Binder design against an Actinomycetes DUF1871 domain-containing protein

Target sequence: MRAAEIEDNLKYLLNQWDPVGVADLVDDEYECLVAPLLTRLGAGAGRAEVSEFLWTELEGHFGLNPYHHREHYGVDGLADRLVAWWAAVAEA

Starting minibinder: MEETRIVRISENLTVEIRMREDIDEDGELVYVIEVEIVDRKTGERVEVEFELFNAPVLNQAERIARKLKKQGADFETLKKFAERLEENLGKQ

In silico complex, binder last:
């Protein structure tokens, strides 16, 4: 799979996740997460590391409410999907 | 302790985002966010207000508003934007 196709697939997954709720209004809101996620996944990051990265970004960059559990925003669920997706990409 | 971000979407259409500190009923520091959209040509306006525990949302809201400006967003799209911020980022 080409690098551009990998990036587009990841953007699609992030836009489907859409914790801020604006993906139908802007399609590049989560683009800033693509390179950091690919770096971590390429280095072998598992679910826990991906979940912690996503949560840190939601709180610090996206300003989400820290008193909600990370599962309110679907963080662990997305992390599972990303690790599984990356395993499939790496086998191709 | 009030911060204001103003994004002039077009000649007659403005998004203003204001943040101030306040204390909630449990004595916790909260940030009160107001998002006001004004269309000076039609006289239409909407304002949403929500509380949260996390100040970075001001920067997040401004970033999205500037992306909406680049897309040429109309009043209805900006109204959806304000409502999504209140719905997805406000305290519950």
């Amino acid at each position: 799979m080409r690098a551009a196709e990998i990036e587009d697939n990841l953007k699609y997954l992030l836009n489907q996740w859409d914790p801020v709720g604006v993906a139908d209004l802007v399609d590049d809101e989560y683009e800033c997460l693509v390179a950091p996620l690919l770096t971590r996944l390429g280095a072998g990051a598992g679910r826990a590391e991906v979940s912690e990265f996503l949560w840190t970004e939601l709180e610090g960059h996206f300003g989400l409410n820290p008193y909600h559990h990370r599962e309110h925003y679907g963080v662990d669920g997305l992390a599972d999907r990303l690790v599984a997706w990356w395993a499939a990409v790496a086998e191709a | 302790m009030e911060e204001t971000r103003i994004v002039r979407i077009s000649e007659n259409l403005t998004v203003e985002i204001r943040m101030r500190e306040d204390i909630d009923e449990d004595g916790e520091l909260v940030y009160v966010i107001e998002v006001e959209i004004v269309d000076r040509k039609t006289g239409e306006r909407v304002e949403v207000e929500f509380e949260l525990f996390n100040a970075p949302v001001l920067n997040q809201a401004e970033r999205i508003a500037r992306k909406l400006k680049k897309q040429g967003a109309d009043f209805e799209t900006l109204k959806k934007f304000a409502e999504r911020l209140e719905e997805n980022l406000g305290k519950q």

All structures and effects on binding described here are computed estimates that have not been tested by experiment.

Step 1. Q71F is predicted to weaken binding relative to the starting design. In the binder's first helix, Q71 hydrogen bonds to the backbone of target L25, whereas phenylalanine lies against target V26. Binder R63 gains a salt bridge to target E29, but binder N54 and R63 lose hydrogen bonds to the backbone of target L64 and H61. The ring may disturb how the helix sits, and the starting design remains the running best.

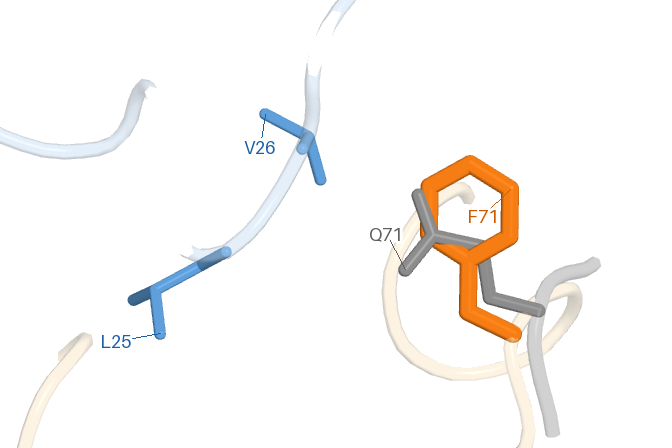
Q71F near target L25 and V26, with the old side chain in gray, the new one in orange and target residues in blue. Each close-up shows one of several predicted models, with close polar atoms joined by dashes; the text follows the consensus of the predictions, so the two can differ.

Step 2. Q60W is expected to reduce affinity. Q60, early in the first helix, hydrogen bonds to target E29 and rests against target F62. Tryptophan does both and also reaches target V20. However, binder R63 and K67 lose their hydrogen bonds to the backbone of target H61 and D28, and binder N54 leaves target G63. The large indole probably makes its contacts at its neighbors' expense, and the edit is dropped.

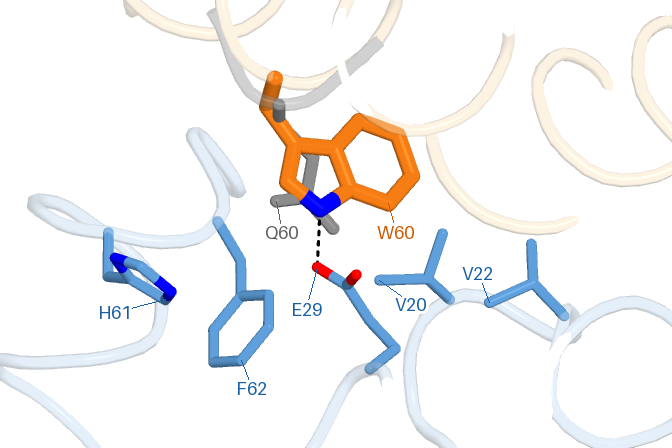
Q60W with target V20, V22, E29, H61 and F62.

Step 3. F81M makes the design more likely to bind, by the model, and it becomes the running best. At this position in the second helix, both side chains only graze target L25. Elsewhere, binder K67 and Q71 gain hydrogen bonds to the backbone of target E29 and D27, while K67 loses its salt bridge to target D28. Flexible methionine may let the helices settle differently, but its own contacts do not explain the gain.

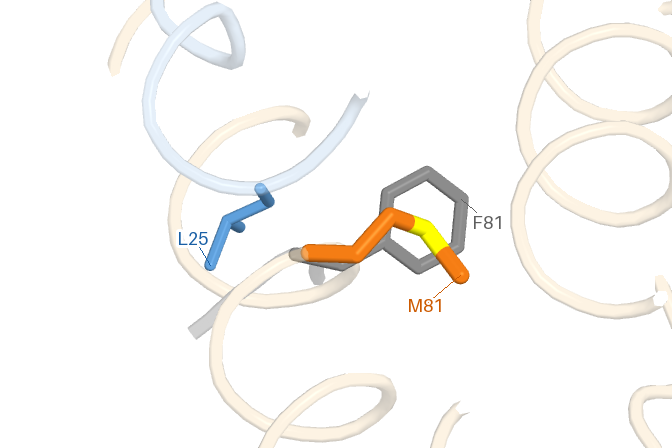
F81M beside target L25.

Step 4. R63L is predicted to impair binding severely. From the first helix, R63 lies along target H61 and hydrogen bonds to its backbone. Leucine is shorter, has no side-chain donor and makes no lasting contact with the target. The hydrogen bonds gained in step 3 also disappear. This suggests that the site needs arginine's reach and polar tip, so R63 stays.

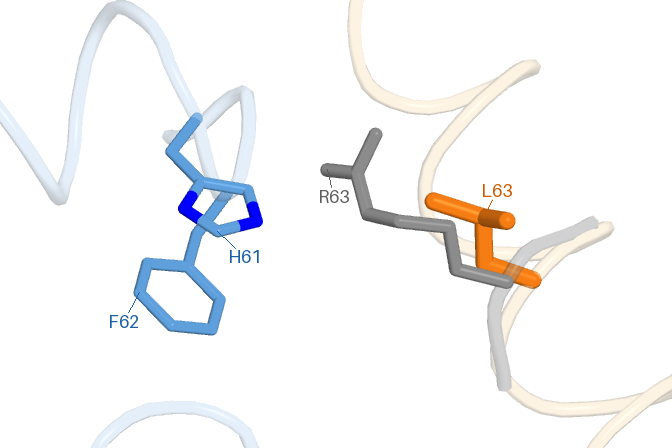
R63L with target H61 and F62.

Step 5. Q60L leaves predicted binding about the same. Leucine gives up the hydrogen bond to target E29, keeps the contact with target F62 and adds one with target V20. Binder R63 and K67 gain salt bridges to target E29 and D28, while the hydrogen bonds from step 3 are lost. These exchanges may cancel out, and glutamine's bond to E29 appears dispensable. The running best is unchanged.

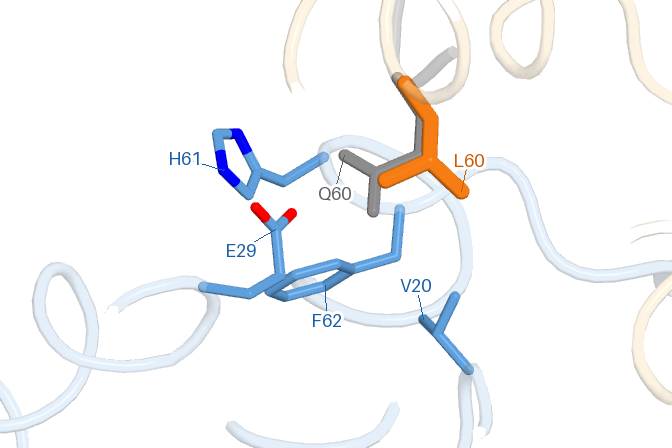
Q60L among target V20, E29, H61 and F62.

Step 6. R84Q is expected to reduce affinity and is not kept. R84, in the second helix, forms a salt bridge with target D24, hydrogen bonds to the backbone of target G21 and touches target V22 and L25. Glutamine still hydrogen bonds to G21 and D24, but loses the charge pairing and the nonpolar contacts. A neutral amide seems an incomplete substitute for a long, positive side chain beside this aspartate.

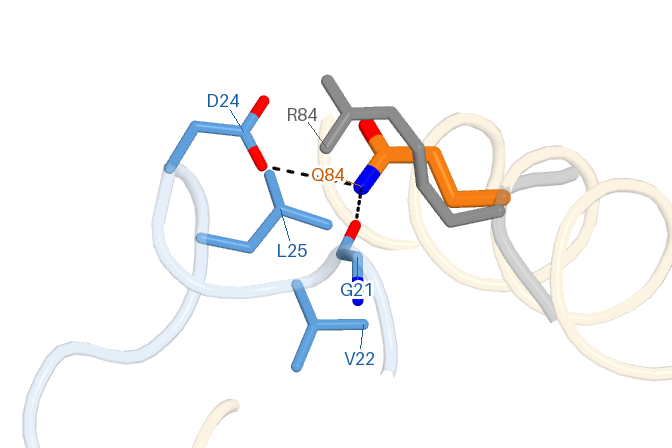
R84Q with target G21, V22, D24 and L25.

Step 7. With R63N, the design is less likely to bind, by the model, though the penalty is smaller than for leucine. Asparagine can donate hydrogen bonds, yet it loses arginine's hold on target H61 and finds no stable partner, probably because it is too short. A new backbone hydrogen bond from binder G90 to target N65 does not make up the difference, and arginine is retained.

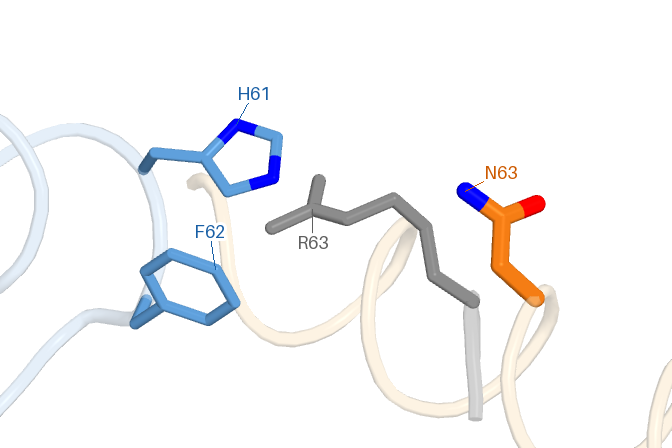
R63N near target H61 and F62.

Step 8. L68I is predicted to weaken binding. Both isomers contact target V26 from the first helix, although after the edit binder Q71 loses its hydrogen bond to the backbone of target D27. The nearly unchanged local contacts explain little. Isoleucine branches close to the backbone and may fit this helical position less comfortably, so L68 stays.

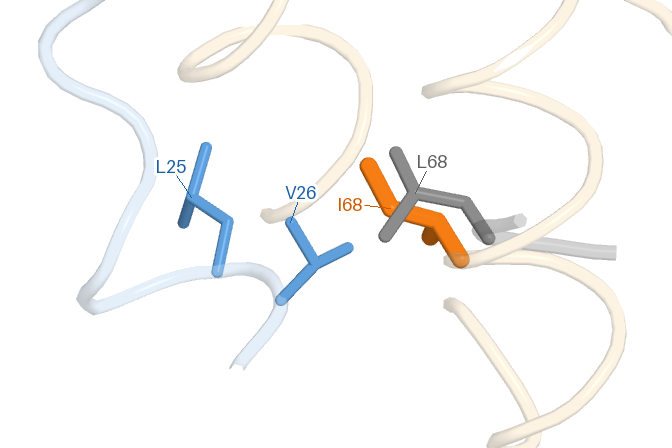
L68I beside target L25 and V26.

Step 9. Q60T is expected to enhance affinity and joins F81M in the running best. In place of glutamine's bond to target E29, threonine hydrogen bonds to the backbone of target H61 and F62. Binder R63 trades its hydrogen bond to H61 for a salt bridge with E29, and binder I64 gains contact with target V22. That salt bridge also appears with tryptophan and leucine here, so the likelier advantage is a compact side chain whose hydroxyl meets the target backbone.

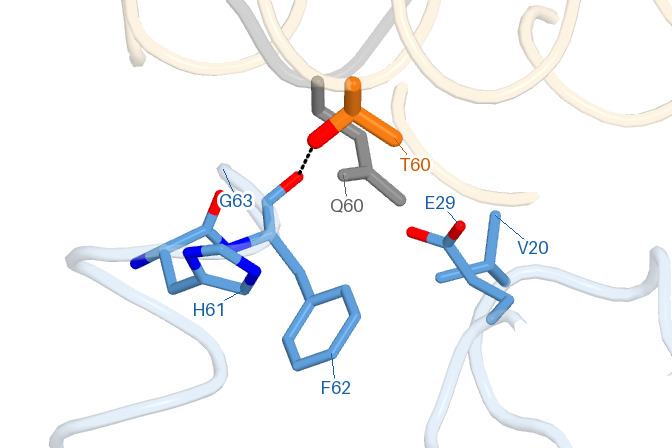
Q60T with target V20, E29, H61, F62 and G63.

Step 10. P56A is predicted to improve binding, and it is carried forward too. Near the start of the first helix, proline only brushes target E59, G60, H61 and G63, and alanine is similarly peripheral. The gains lie elsewhere: binder I64 reaches target V26, and the backbone of binder G90 and K91 hydrogen bonds to target N65. Removing the rigid ring may let the helix seat better, although the contacts at position 56 do not establish this.

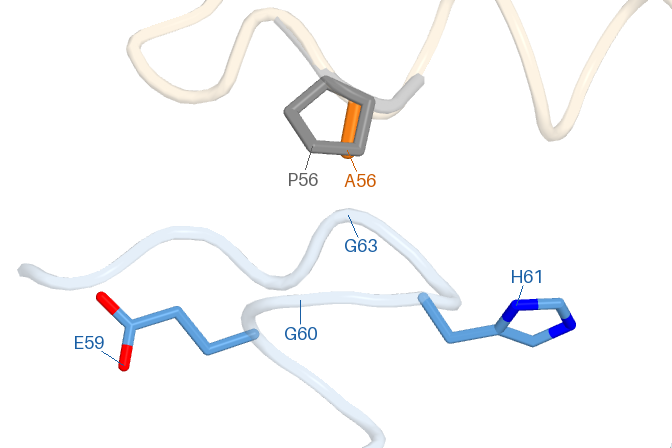
P56A near target E59, G60, H61 and G63.

Step 11. Q71T has little predicted effect on affinity. Glutamine's hydrogen bond to the backbone of target L25 disappears, and the shorter threonine makes no persistent contact in its place. That bond therefore seems to contribute little, and its loss is unlikely to explain step 1 alone. The running best keeps Q71.

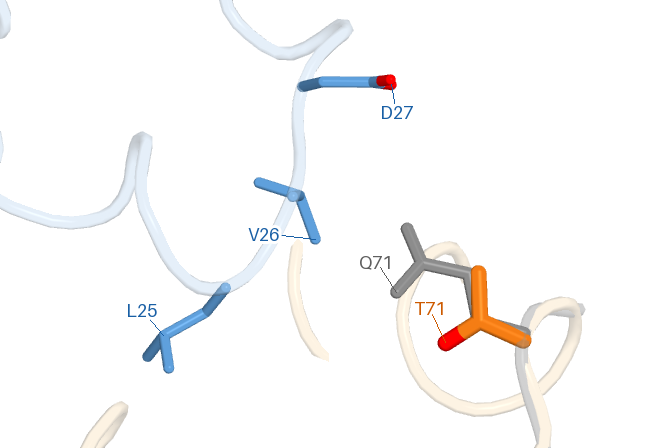
Q71T with target L25, V26 and D27.

Step 12. K67Y is predicted to impair binding and is set aside. From the first helix, K67 forms a salt bridge with target E29, lies against target D28 and hydrogen bonds to its backbone. Tyrosine touches target V26 and D28 and hydrogen bonds to target D27, while binder Q71 loses its bond to target L25. This acidic loop appears to prefer a flexible positive side chain to a neutral ring.

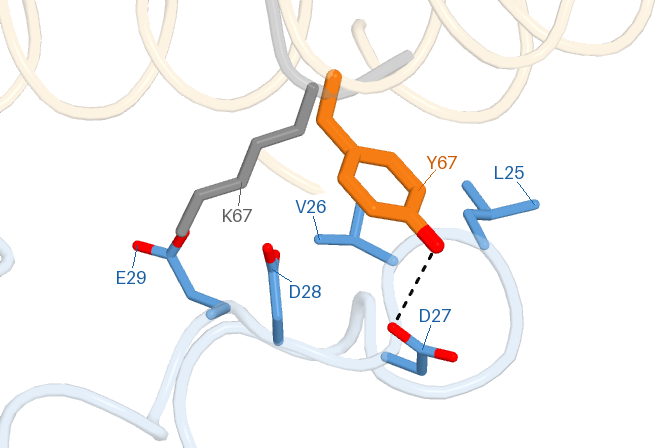
K67Y along target L25, V26, D27, D28 and E29.

Step 13. R84M is predicted to weaken binding. Methionine preserves arginine's contact with target G21, but can form neither the hydrogen bond to its backbone nor the salt bridge with target D24. Binder I64 also loses touch with target V26. Since neither a polar nor a nonpolar neutral replacement matches arginine, its charge probably matters, and R84 remains.

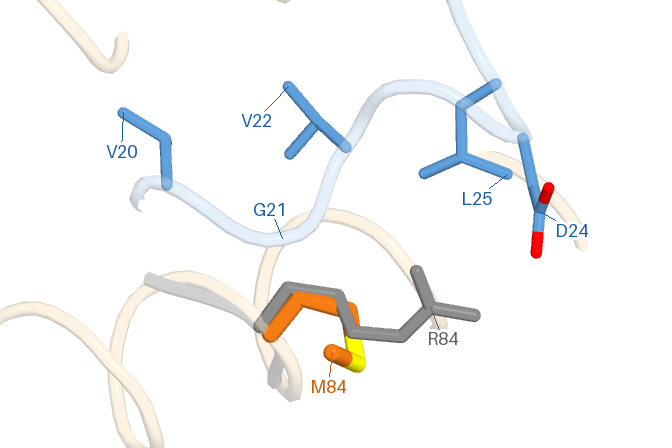
R84M with target V20, G21, V22, D24 and L25.

Step 14. Q71M leaves the design about as likely to bind, by the model, and is not adopted. Methionine exchanges the hydrogen bond to target L25 for a nonpolar contact with target V26. Phenylalanine makes the same exchange in step 1, on an earlier design, but methionine does so without disrupting other contacts. The position appears tolerant of side chains less bulky than an aromatic ring.

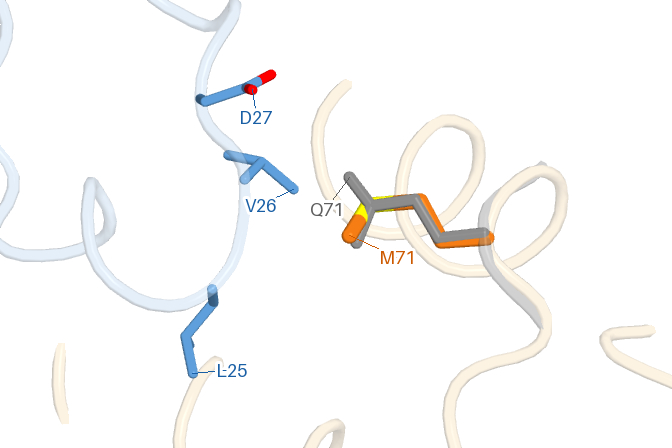
Q71M near target L25, V26 and D27.

Step 15. N54Y is expected to reduce affinity. In the loop before the first helix, N54 hydrogen bonds to the backbone of target E59 and L64 and touches target G63. Tyrosine spreads across target E59, G63, L64 and P66 and hydrogen bonds to E59, but the original backbone bonds are gone. The small amide's fit seems to be worth more than the added surface, so N54 is kept.

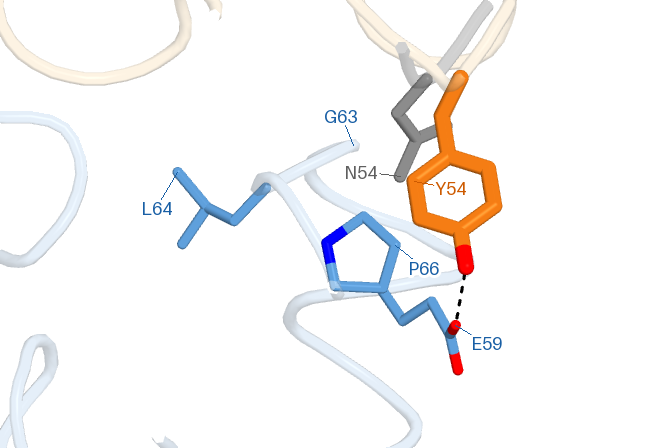
N54Y with target E59, G63, L64 and P66.

Step 16. V57I makes binding less likely, by the model. Valine, in the first helix, sits against target G63, whereas isoleucine only skims target F62 and G63 despite being larger. Glycine lets a partner approach its backbone closely, and the extra carbon may spoil that fit. The running best retains V57.

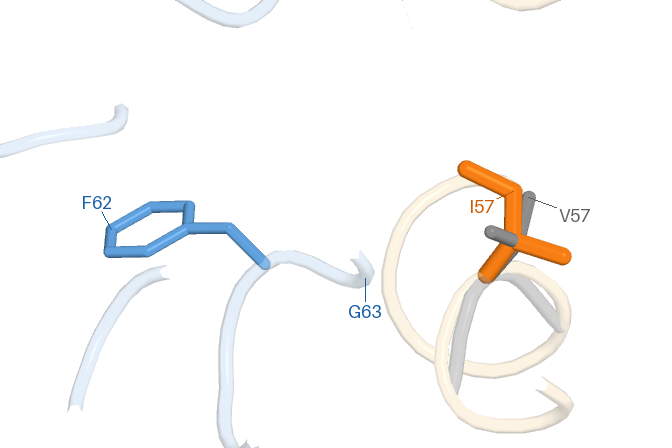
V57I beside target F62 and G63.

Step 17. R63Y is predicted to weaken binding sharply, and the edit is rejected. In the running best, R63 forms a salt bridge with target E29 and again lies against target H61, hydrogen bonding to its backbone. With tyrosine, the model cannot place the binder reliably, so its new contacts are unknown. The failure of all three replacements suggests a need for arginine's combination of length, charge and hydrogen bond donors.

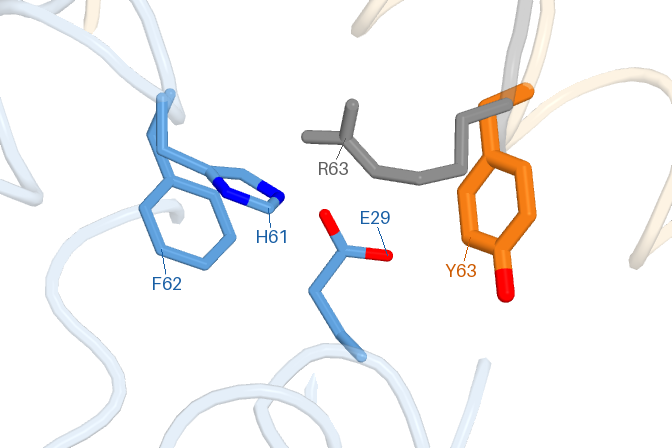
R63Y with target E29, H61 and F62.

The best design overall carries P56A+Q60T+F81M. It is predicted to bind far better than the starting design, and its interface is modeled with confidence.

Final minibinder: MEETRIVRISENLTVEIRMREDIDEDGELVYVIEVEIVDRKTGERVEVEFELFNAAVLNTAERIARKLKKQGADFETLKKMAERLEENLGKQ

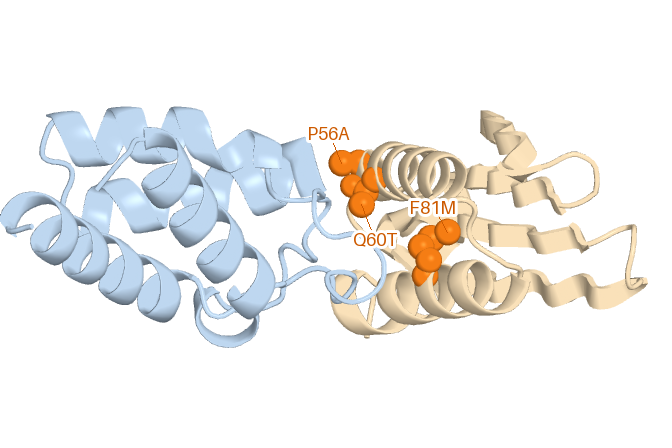
The final complex, with the target in pale blue, the binder in pale orange and side chains that differ from the start as orange spheres.

For this target, the predictions favor long, positive side chains that meet both an acidic residue and exposed backbone. Binder R63, the most sensitive position tested, serves target E29 and H61. Binder K67 serves target D28 and E29, and binder R84 serves target D24 and G21. Along target E59 to L64, the predictions favor compact binder residues: N54 and T60 for hydrogen bonds to the backbone, and V57 for a close fit against target G63.

Binder I64 and L68 cover the nonpolar target residues V22, L25 and V26, with leucine preferred over isoleucine at 68. Binder F53 against target P66 and Y67, and binder N88 against target V20, also contribute contacts, though neither is varied here. At the margins of the interface, the models prefer alanine to proline at binder position 56 and methionine to phenylalanine at 81, while 71 accepts glutamine, threonine or methionine.

The predictions argue against removing the positive charge at binder positions 63, 67 or 84, enlarging V57, or placing aromatic rings at 54, 60, 63, 67 or 71, even where a ring touches more of the target.